# Interface mutations in a minibinder against the penicillinase repressor

The starting design is a 63-residue minibinder that lays two helices against a largely helical surface of a penicillinase repressor from Acidobacteriota. All structures and outcomes described here are model predictions, not experimental results.

Target sequence: MVDRFLGYTSFPVTRPLPPLTLGDLEMEVLEQLWRLGSGDVRAVHAAQNKGRDNHPNTVQSALERLFRKGLLDREKQGHAYIYTPRMTREELAARLIDDTLQRVKGPEPLPMLAAFVDLAMGQDPAVLDELELLLKARRAEQRGR

Starting design: MRRSSFKIAAILIEFLLALAEEFAKGDDPEGREQQKIIQQNLRNIMRIFKREEEEEEEEEERQ

A model of the two together, with the target as the first chain:
Amino acid sequence: MVDRFLGYTSFPVTRPLPPLTLGDLEMEVLEQLWRLGSGDVRAVHAAQNKGRDNHPNTVQSALERLFRKGLLDREKQGHAYIYTPRMTREELAARLIDDTLQRVKGPEPLPMLAAFVDLAMGQDPAVLDELELLLKARRAEQRGR
Amino acid sequence: MRRSSFKIAAILIEFLLALAEEFAKGDDPEGREQQKIIQQNLRNIMRIFKREEEEEEEEEERQ
Repeated sequence: MVDRFLGYTSFPVTRPLPPLTLGDLEMEVLEQLWRLGSGDVRAVHAAQNKGRDNHPNTVQSALERLFRKGLLDREKQGHAYIYTPRMTREELAARLIDDTLQRVKGPEPLPMLAAFVDLAMGQDPAVLDELELLLKARRAEQRGR
Repeated sequence: MRRSSFKIAAILIEFLLALAEEFAKGDDPEGREQQKIIQQNLRNIMRIFKREEEEEEEEEERQ
């Protein structure tokens, strides 16, 4: 249950995580793997944008960087590795949000939440209704345990 | 993810951008490096949420 909660977890969010810096090519390669489920260099290279082919060596370097960053698993099949994502899009987004919040070093949590609510009201006042629905849904999940 | 969740996510991203602008008022090299990382993170987060929205729209059209 904790892991299904938006990334606000006691699960090692309080420990410094390694910096997770992802460039454009790394994100593109990871997105292709999410769509493919798994793949080797050739599969990922073939799935890339038709108008801007990179050399296969560039794709292989990105796959290796993603593997070293802990974002991919790999298994050797003949002379090639088959890569598989270790986390979902949502899990990566949560990790990136957490990393960003740690770097901001802003106000305490409650003033920060108040500022977020104020921003949301300024952008789209109807968002308060949506936040209320989300909170009700989350409270219903807790009661239904 | 539902359309209401994407609205909230977009507002969250704007909120994080506003915080990053406040954080980046320092001129020191460490502050500029943190700002670069934050901007890259925010771009990647937007990319993830936009892609999820596109896939959900494609799935709904197939009904």

On binder helix 1, I8, I11, L12, F15, L16 and L19 cover a hydrophobic target patch that includes I97, L101, V104, M112, F116 and L131, while binder K7 forms a salt bridge with target D124. On helix 2, Q34, Q40, N41 and N44 make hydrogen bonds, and I45 and I48 rest on a patch formed by target M27, L92, A93, L96 and I97. The charged end of this helix faces target R35, R89 and E90.

## 1. I8G/L42H/I48V/R51V

In our computational screen, I8G/L42H/I48V/R51V is predicted to weaken binding. Binder G8 loses target L131, and V48 keeps target R89 but no longer reaches M27, L92 or A93. Binder H42 makes no lasting contact. The lost packing may outweigh any relief from removing binder R51 beside target R35. The starting design remains the parent sequence.

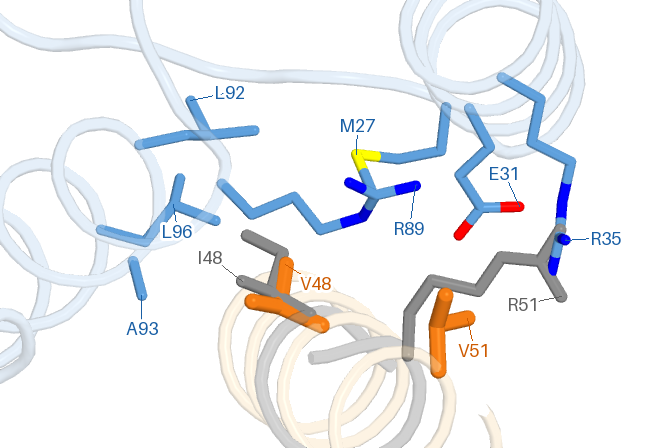
I48V and R51V near target M27, R35 and R89, with old side chains in gray, new ones in orange and target residues in blue. These views use one predicted model apiece and draw its polar contacts as dashes; some don't hold up in repeat predictions, and the text doesn't count them.

## 2. Q40N/N41H

As a result of Q40N/N41H, predicted affinity increases. Binder N40 preserves the hydrogen bond to the target L22 backbone and adds packing against T21. Binder H41 gives up a hydrogen bond to target T100 but keeps one to D99 and lies against L20 and L96. The added packing plausibly explains the gain, and both mutations enter the parent sequence.

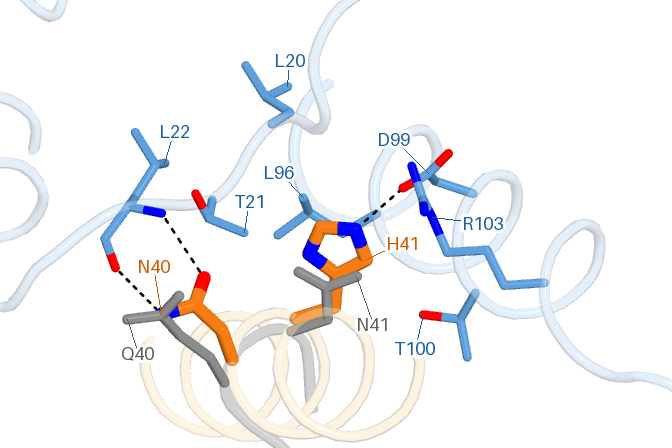
Q40N and N41H beside target L20, T21, L22, L96 and D99.

## 3. H41L/E52Y

Carrying H41L/E52Y, the binder is predicted to bind far worse than the parent sequence. It cannot be placed reliably on the target, so its new contacts are unknown. Leucine cannot reproduce the histidine's hydrogen bond to target D99, although a bulky tyrosine near target R89 could also be responsible.

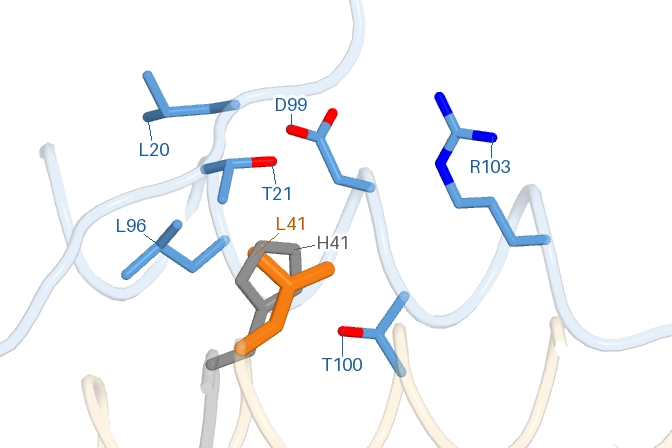
H41L with target L96, D99 and T100.

## 4. L19F/N44M

The screen predicts weaker binding for L19F/N44M. Binder F19 extends beyond target V104 to P107 and M112, while binder L16 loses target L101. Binder M44 touches more of the target but forfeits the hydrogen bond to its L22 backbone. That loss, or crowding by the new ring, may offset the added contact.

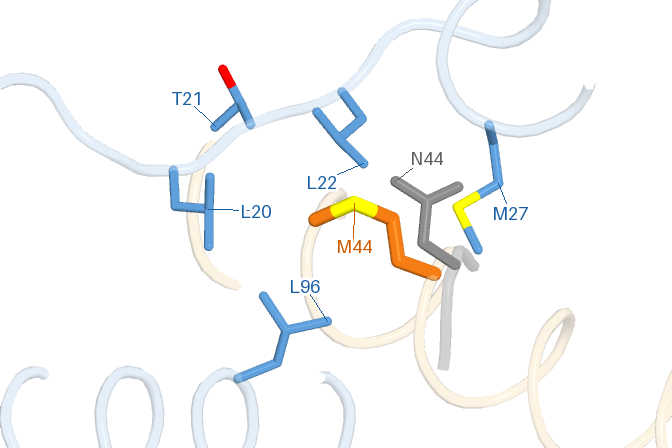
N44M beside target T21, L22, M27 and L96.

## 5. Q34D/I45L

With Q34D/I45L, computed affinity increases. Binder D34 replaces a hydrogen bond to target R103 with a salt bridge, and binder L45 adds target A93 to the existing L96 and I97 contacts. Either charge pairing or a better aliphatic fit could account for the improvement. Both mutations are carried forward.

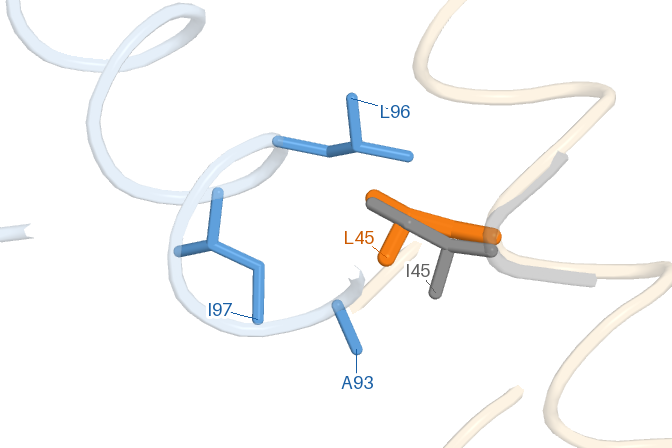
I45L against target A93, L96 and I97.

## 6. E52M

Carrying E52M, the binder is expected to bind better than the parent sequence. The glutamate sits close to the like charge of target E90, whereas methionine packs against both R89 and E90. Exchanging repulsion for neutral contact is the likely benefit, even though binder R47 loses a salt bridge to target E31. E52M is retained.

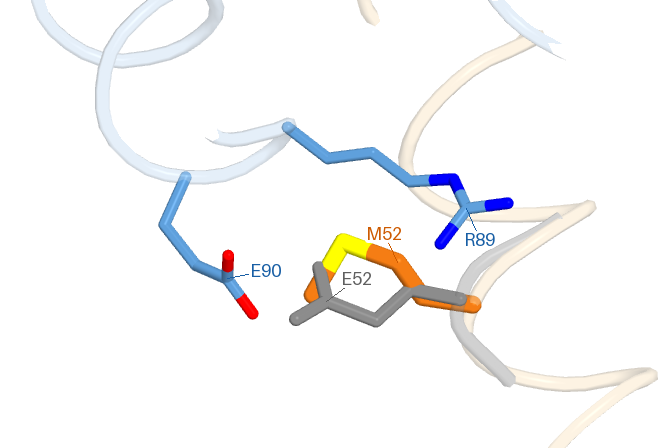
E52M beside target R89 and E90.

## 7. L45Q/E55Q

In our screen, L45Q/E55Q is predicted to weaken binding sharply, and no dependable binding geometry emerges. In the parent, binder L45 sits on target A93, L96 and I97, and binder E55 pairs with target R35 and R89. Burying a polar amide and removing these salt bridges could both be costly.

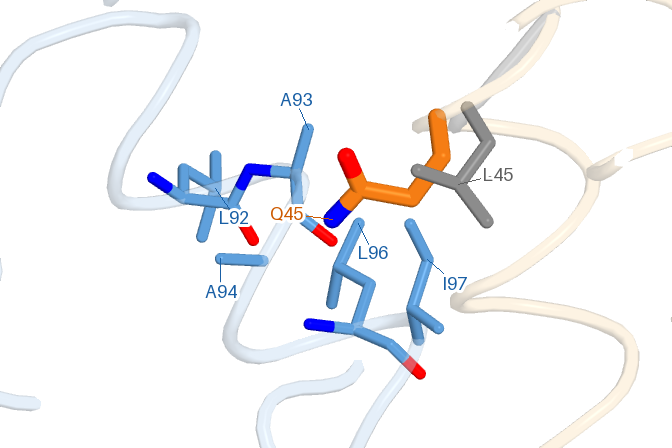
L45Q laid onto the parent's pose, near target A93, L96 and I97.

## 8. I48L/R51E

After I48L/R51E, predicted affinity holds. Binder L48 gains target W34 and A93. Binder E51 turns repulsion from target R35 into a salt bridge, but brings its own charge close to target E31. These effects may cancel, and the parent sequence stands.

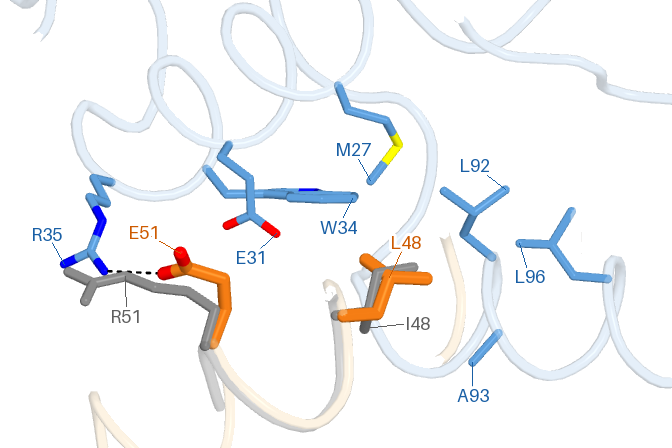
I48L and R51E among target E31, W34, R35 and A93.

## 9. R47F

Carrying R47F, the binder is modelled to bind much like the parent sequence. The arginine contacts target M27, and the ring additionally reaches E28 and E31. The wider contact brings no clear gain, perhaps because this acidic surface offers a ring little reward. The variant is not adopted.

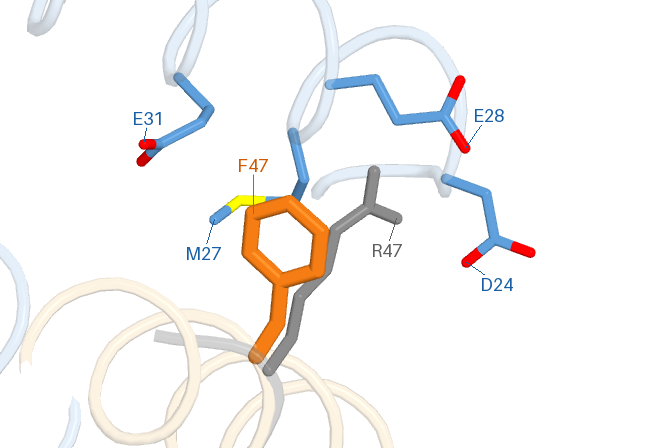
R47F beside target M27, E28 and E31.

## 10. A20I/N40V

Our screen predicts that A20I/N40V weakens binding. Binder V40 still meets target T21, but its side chain cannot hydrogen-bond to the L22 backbone. Binder I20 finds no stable partner, and helix 1 loses contacts with target A120, Q123 and D124. The missing backbone bond and a disturbed helix 1 are both plausible causes.

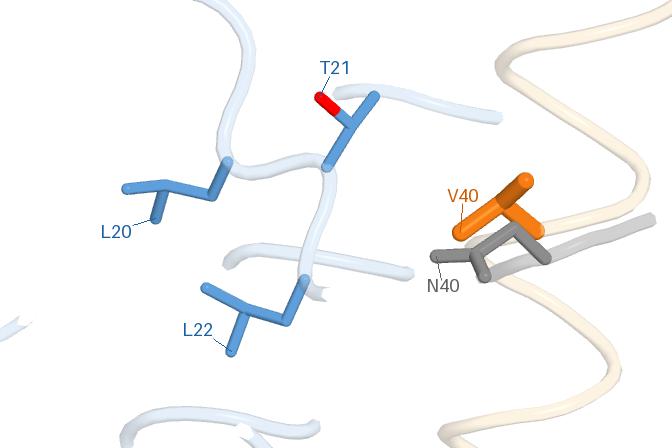
N40V beside target L20, T21 and L22.

## 11. K7E/A20L

As a result of K7E/A20L, computed affinity falls steeply. The salt bridge to target D124 disappears, and neither new side chain engages the target. The binder shifts, and its I11 loses target L119 and A120. Charge reversal near D124 or added bulk at binder position 20 may drive the movement.

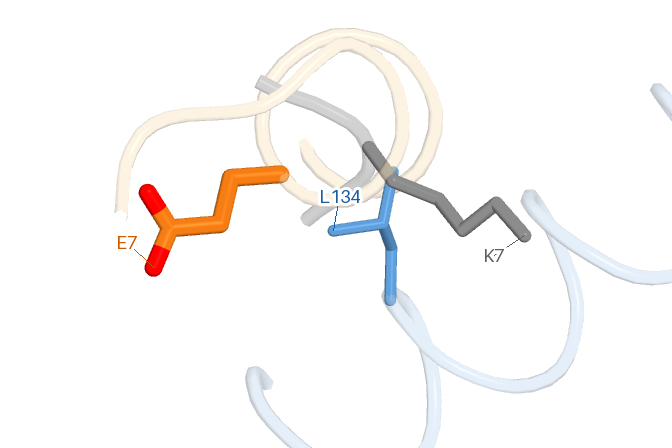
K7E with target L134, the old binder laid onto the new pose.

## 12. L12V/E58M

With L12V/E58M, the binder is predicted to bind like the parent sequence, which is kept. Binder V12 still reaches target I97 and F116, suggesting that a smaller aliphatic group suffices. Binder E58 only grazes target R35, and methionine makes no persistent contact in its place.

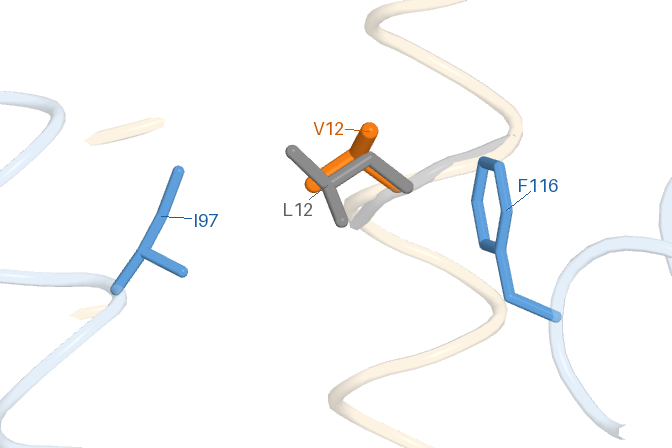
L12V against target I97 and F116.

## 13. E61A

In the screen, E61A is predicted to leave binding essentially unchanged. This position lies near the end of binder helix 2, where neither glutamate nor alanine holds a contact with the target. The mutation is not kept.

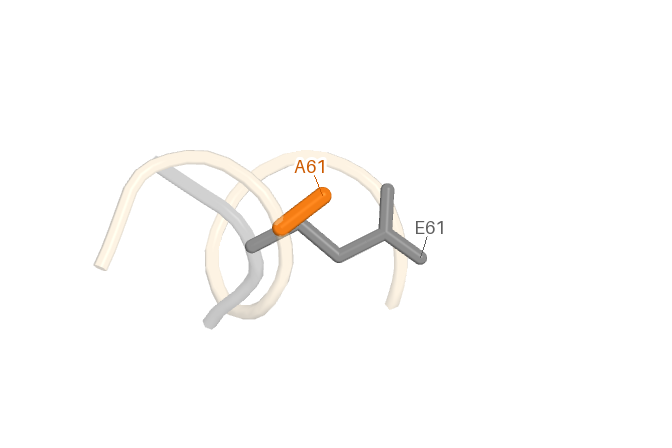
E61A, with no target residue close enough to be drawn.

## 14. E14S

Following E14S, modelled affinity holds. Binder E14 lies against target L119 and hydrogen-bonds to Q123, whereas serine only brushes L119. These interactions appear dispensable, but the parent sequence retains its glutamate.

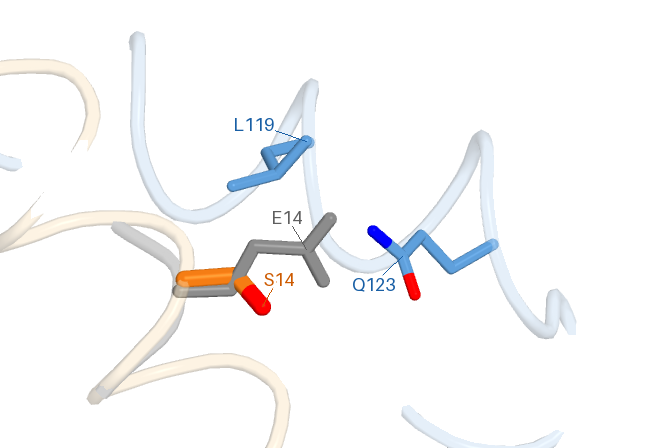
E14S beside target L119 and Q123.

## 15. S4L/F23R/R32E/R47F

Carrying S4L/F23R/R32E/R47F, the binder is predicted to bind better than the parent sequence. Where binder F23 rests on target G106 and P107, R23 hydrogen-bonds to the target R103 backbone and packs along V104 and K105, despite the lysine's like charge. Binder L4 loses the hydrogen bond to target E130, binder E32 stays off the interface, and F47 again covers target M27, E28 and E31. Elsewhere, binder I38 gains target V104, and binder E58 pairs with target R35.

Since R47F alone is neutral, the new backbone bond is an attractive explanation, but no variant isolates it. All four mutations are carried forward.

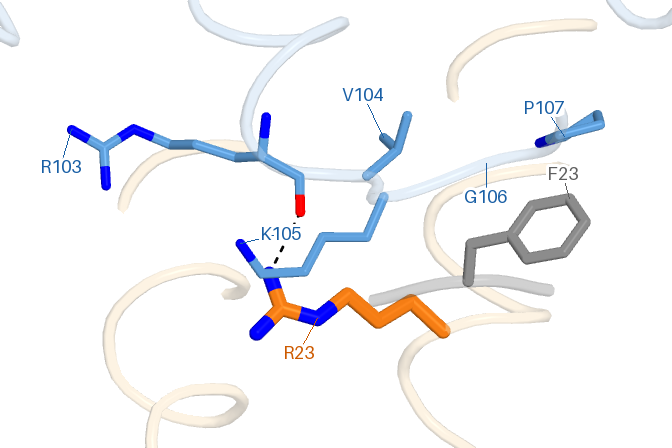
F23R along target R103, V104, K105, G106 and P107.

## 16. I11F/I38A

The screen predicts that I11F/I38A weakens binding. Binder F11 adds target F116 and V127, but its neighbour L12 loses F116. Binder A38 surrenders most of the isoleucine's packing on target T100, R103 and V104. A gap beneath helix 2, competition for space on helix 1, or both may explain the decline.

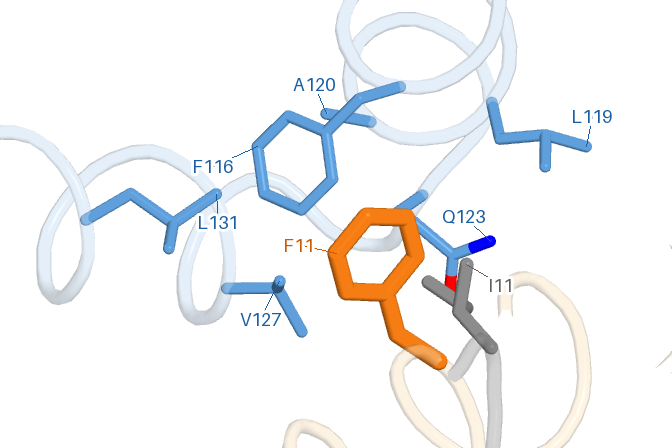
I11F among target F116, L119, A120, Q123 and V127.

## 17. R3S/K7Q

With R3S/K7Q, predicted affinity holds, and the parent sequence is unchanged. Binder position 3 stays off the interface, while Q7 keeps only a glancing contact with target D124. Losing this salt bridge therefore seems insufficient by itself to explain variant 11.

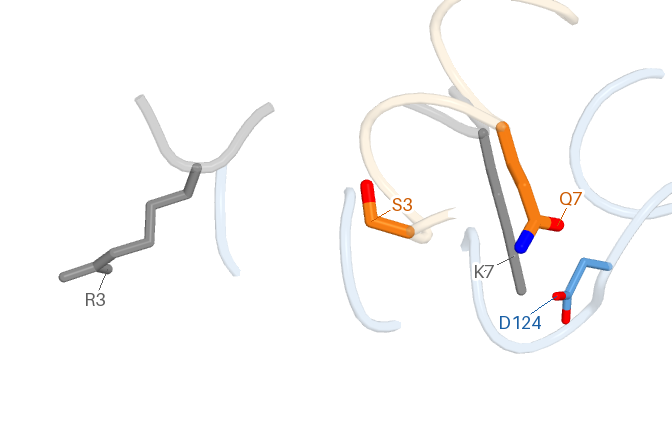
K7Q and R3S with target D124.

## 18. L12W/L19M/L42E/L45F

Carrying L12W/L19M/L42E/L45F, the binder is expected to bind far worse than the parent sequence. Binder W12 trades target I97 for L101 and M112, and binder F45 loses target L96. Binder M19 keeps the leucine's partners, E42 has none, and both R23 and I38 lose target V104. The large rings may overfill the interface, although individual effects cannot be separated.

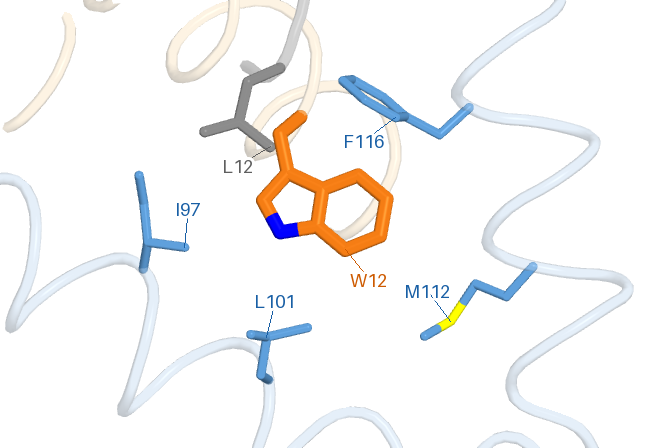
L12W among target I97, L101, M112 and F116.

## 19. R43K/R51A

In our screen, R43K/R51A is predicted to leave binding about the same. Binder K43 preserves the salt bridge to target D24, and binder A51 still touches target E31, so neither contact appears to require arginine. The parent sequence is kept.

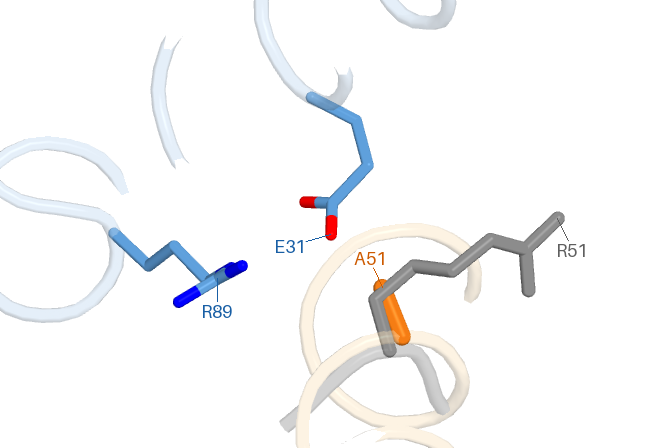
R51A near target E31 and R89.

## The best design and what the target favors

Variant 15 is the best design, with predicted binding far better than at the start and a confidently modelled interface. It carries S4L/F23R/R32E/Q34D/N41H/I45L/R47F/E52M together with Q40N.

Final design: MRRLSFKIAAILIEFLLALAEERAKGDDPEGEEDQKIIQNHLRNLMFIFKRMEEEEEEEEERQ

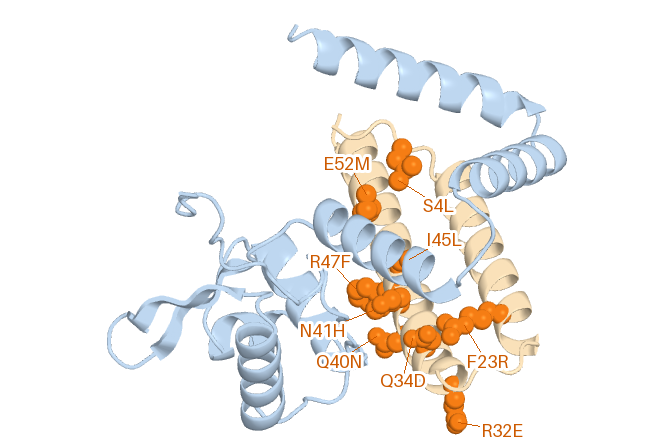
The final complex, with the target in pale blue, the binder in pale orange and side chains that differ from the start as orange spheres.

The predictions favor a hydrophobic core of mostly medium-sized side chains. Binder I8, I11, L12, F15, L16 and L19 cover the surface around target F116, while binder I38, L45 and I48 follow the target helix from V104 to R89. Valine at binder position 12 and leucine at 48 are tolerated. Variants that shrink positions 8, 38 or 48, enlarge 20, put rings at 11, 12, 19 or 45, or make 45 polar all fare worse, though always alongside other mutations.

Around this core, the predictions favor specific polar partners: binder N40 and N44 for the target L22 backbone, H41 for target D99, and D34 and R23 for the side chain and backbone of target R103, respectively. Hydrophobic replacements at binder positions 40, 41 and 44, and an acid at 7, appear only in variants with weaker predicted binding. The one improvement traced to a single mutation is at binder position 52, where neutral methionine is preferred to an acid beside target E90.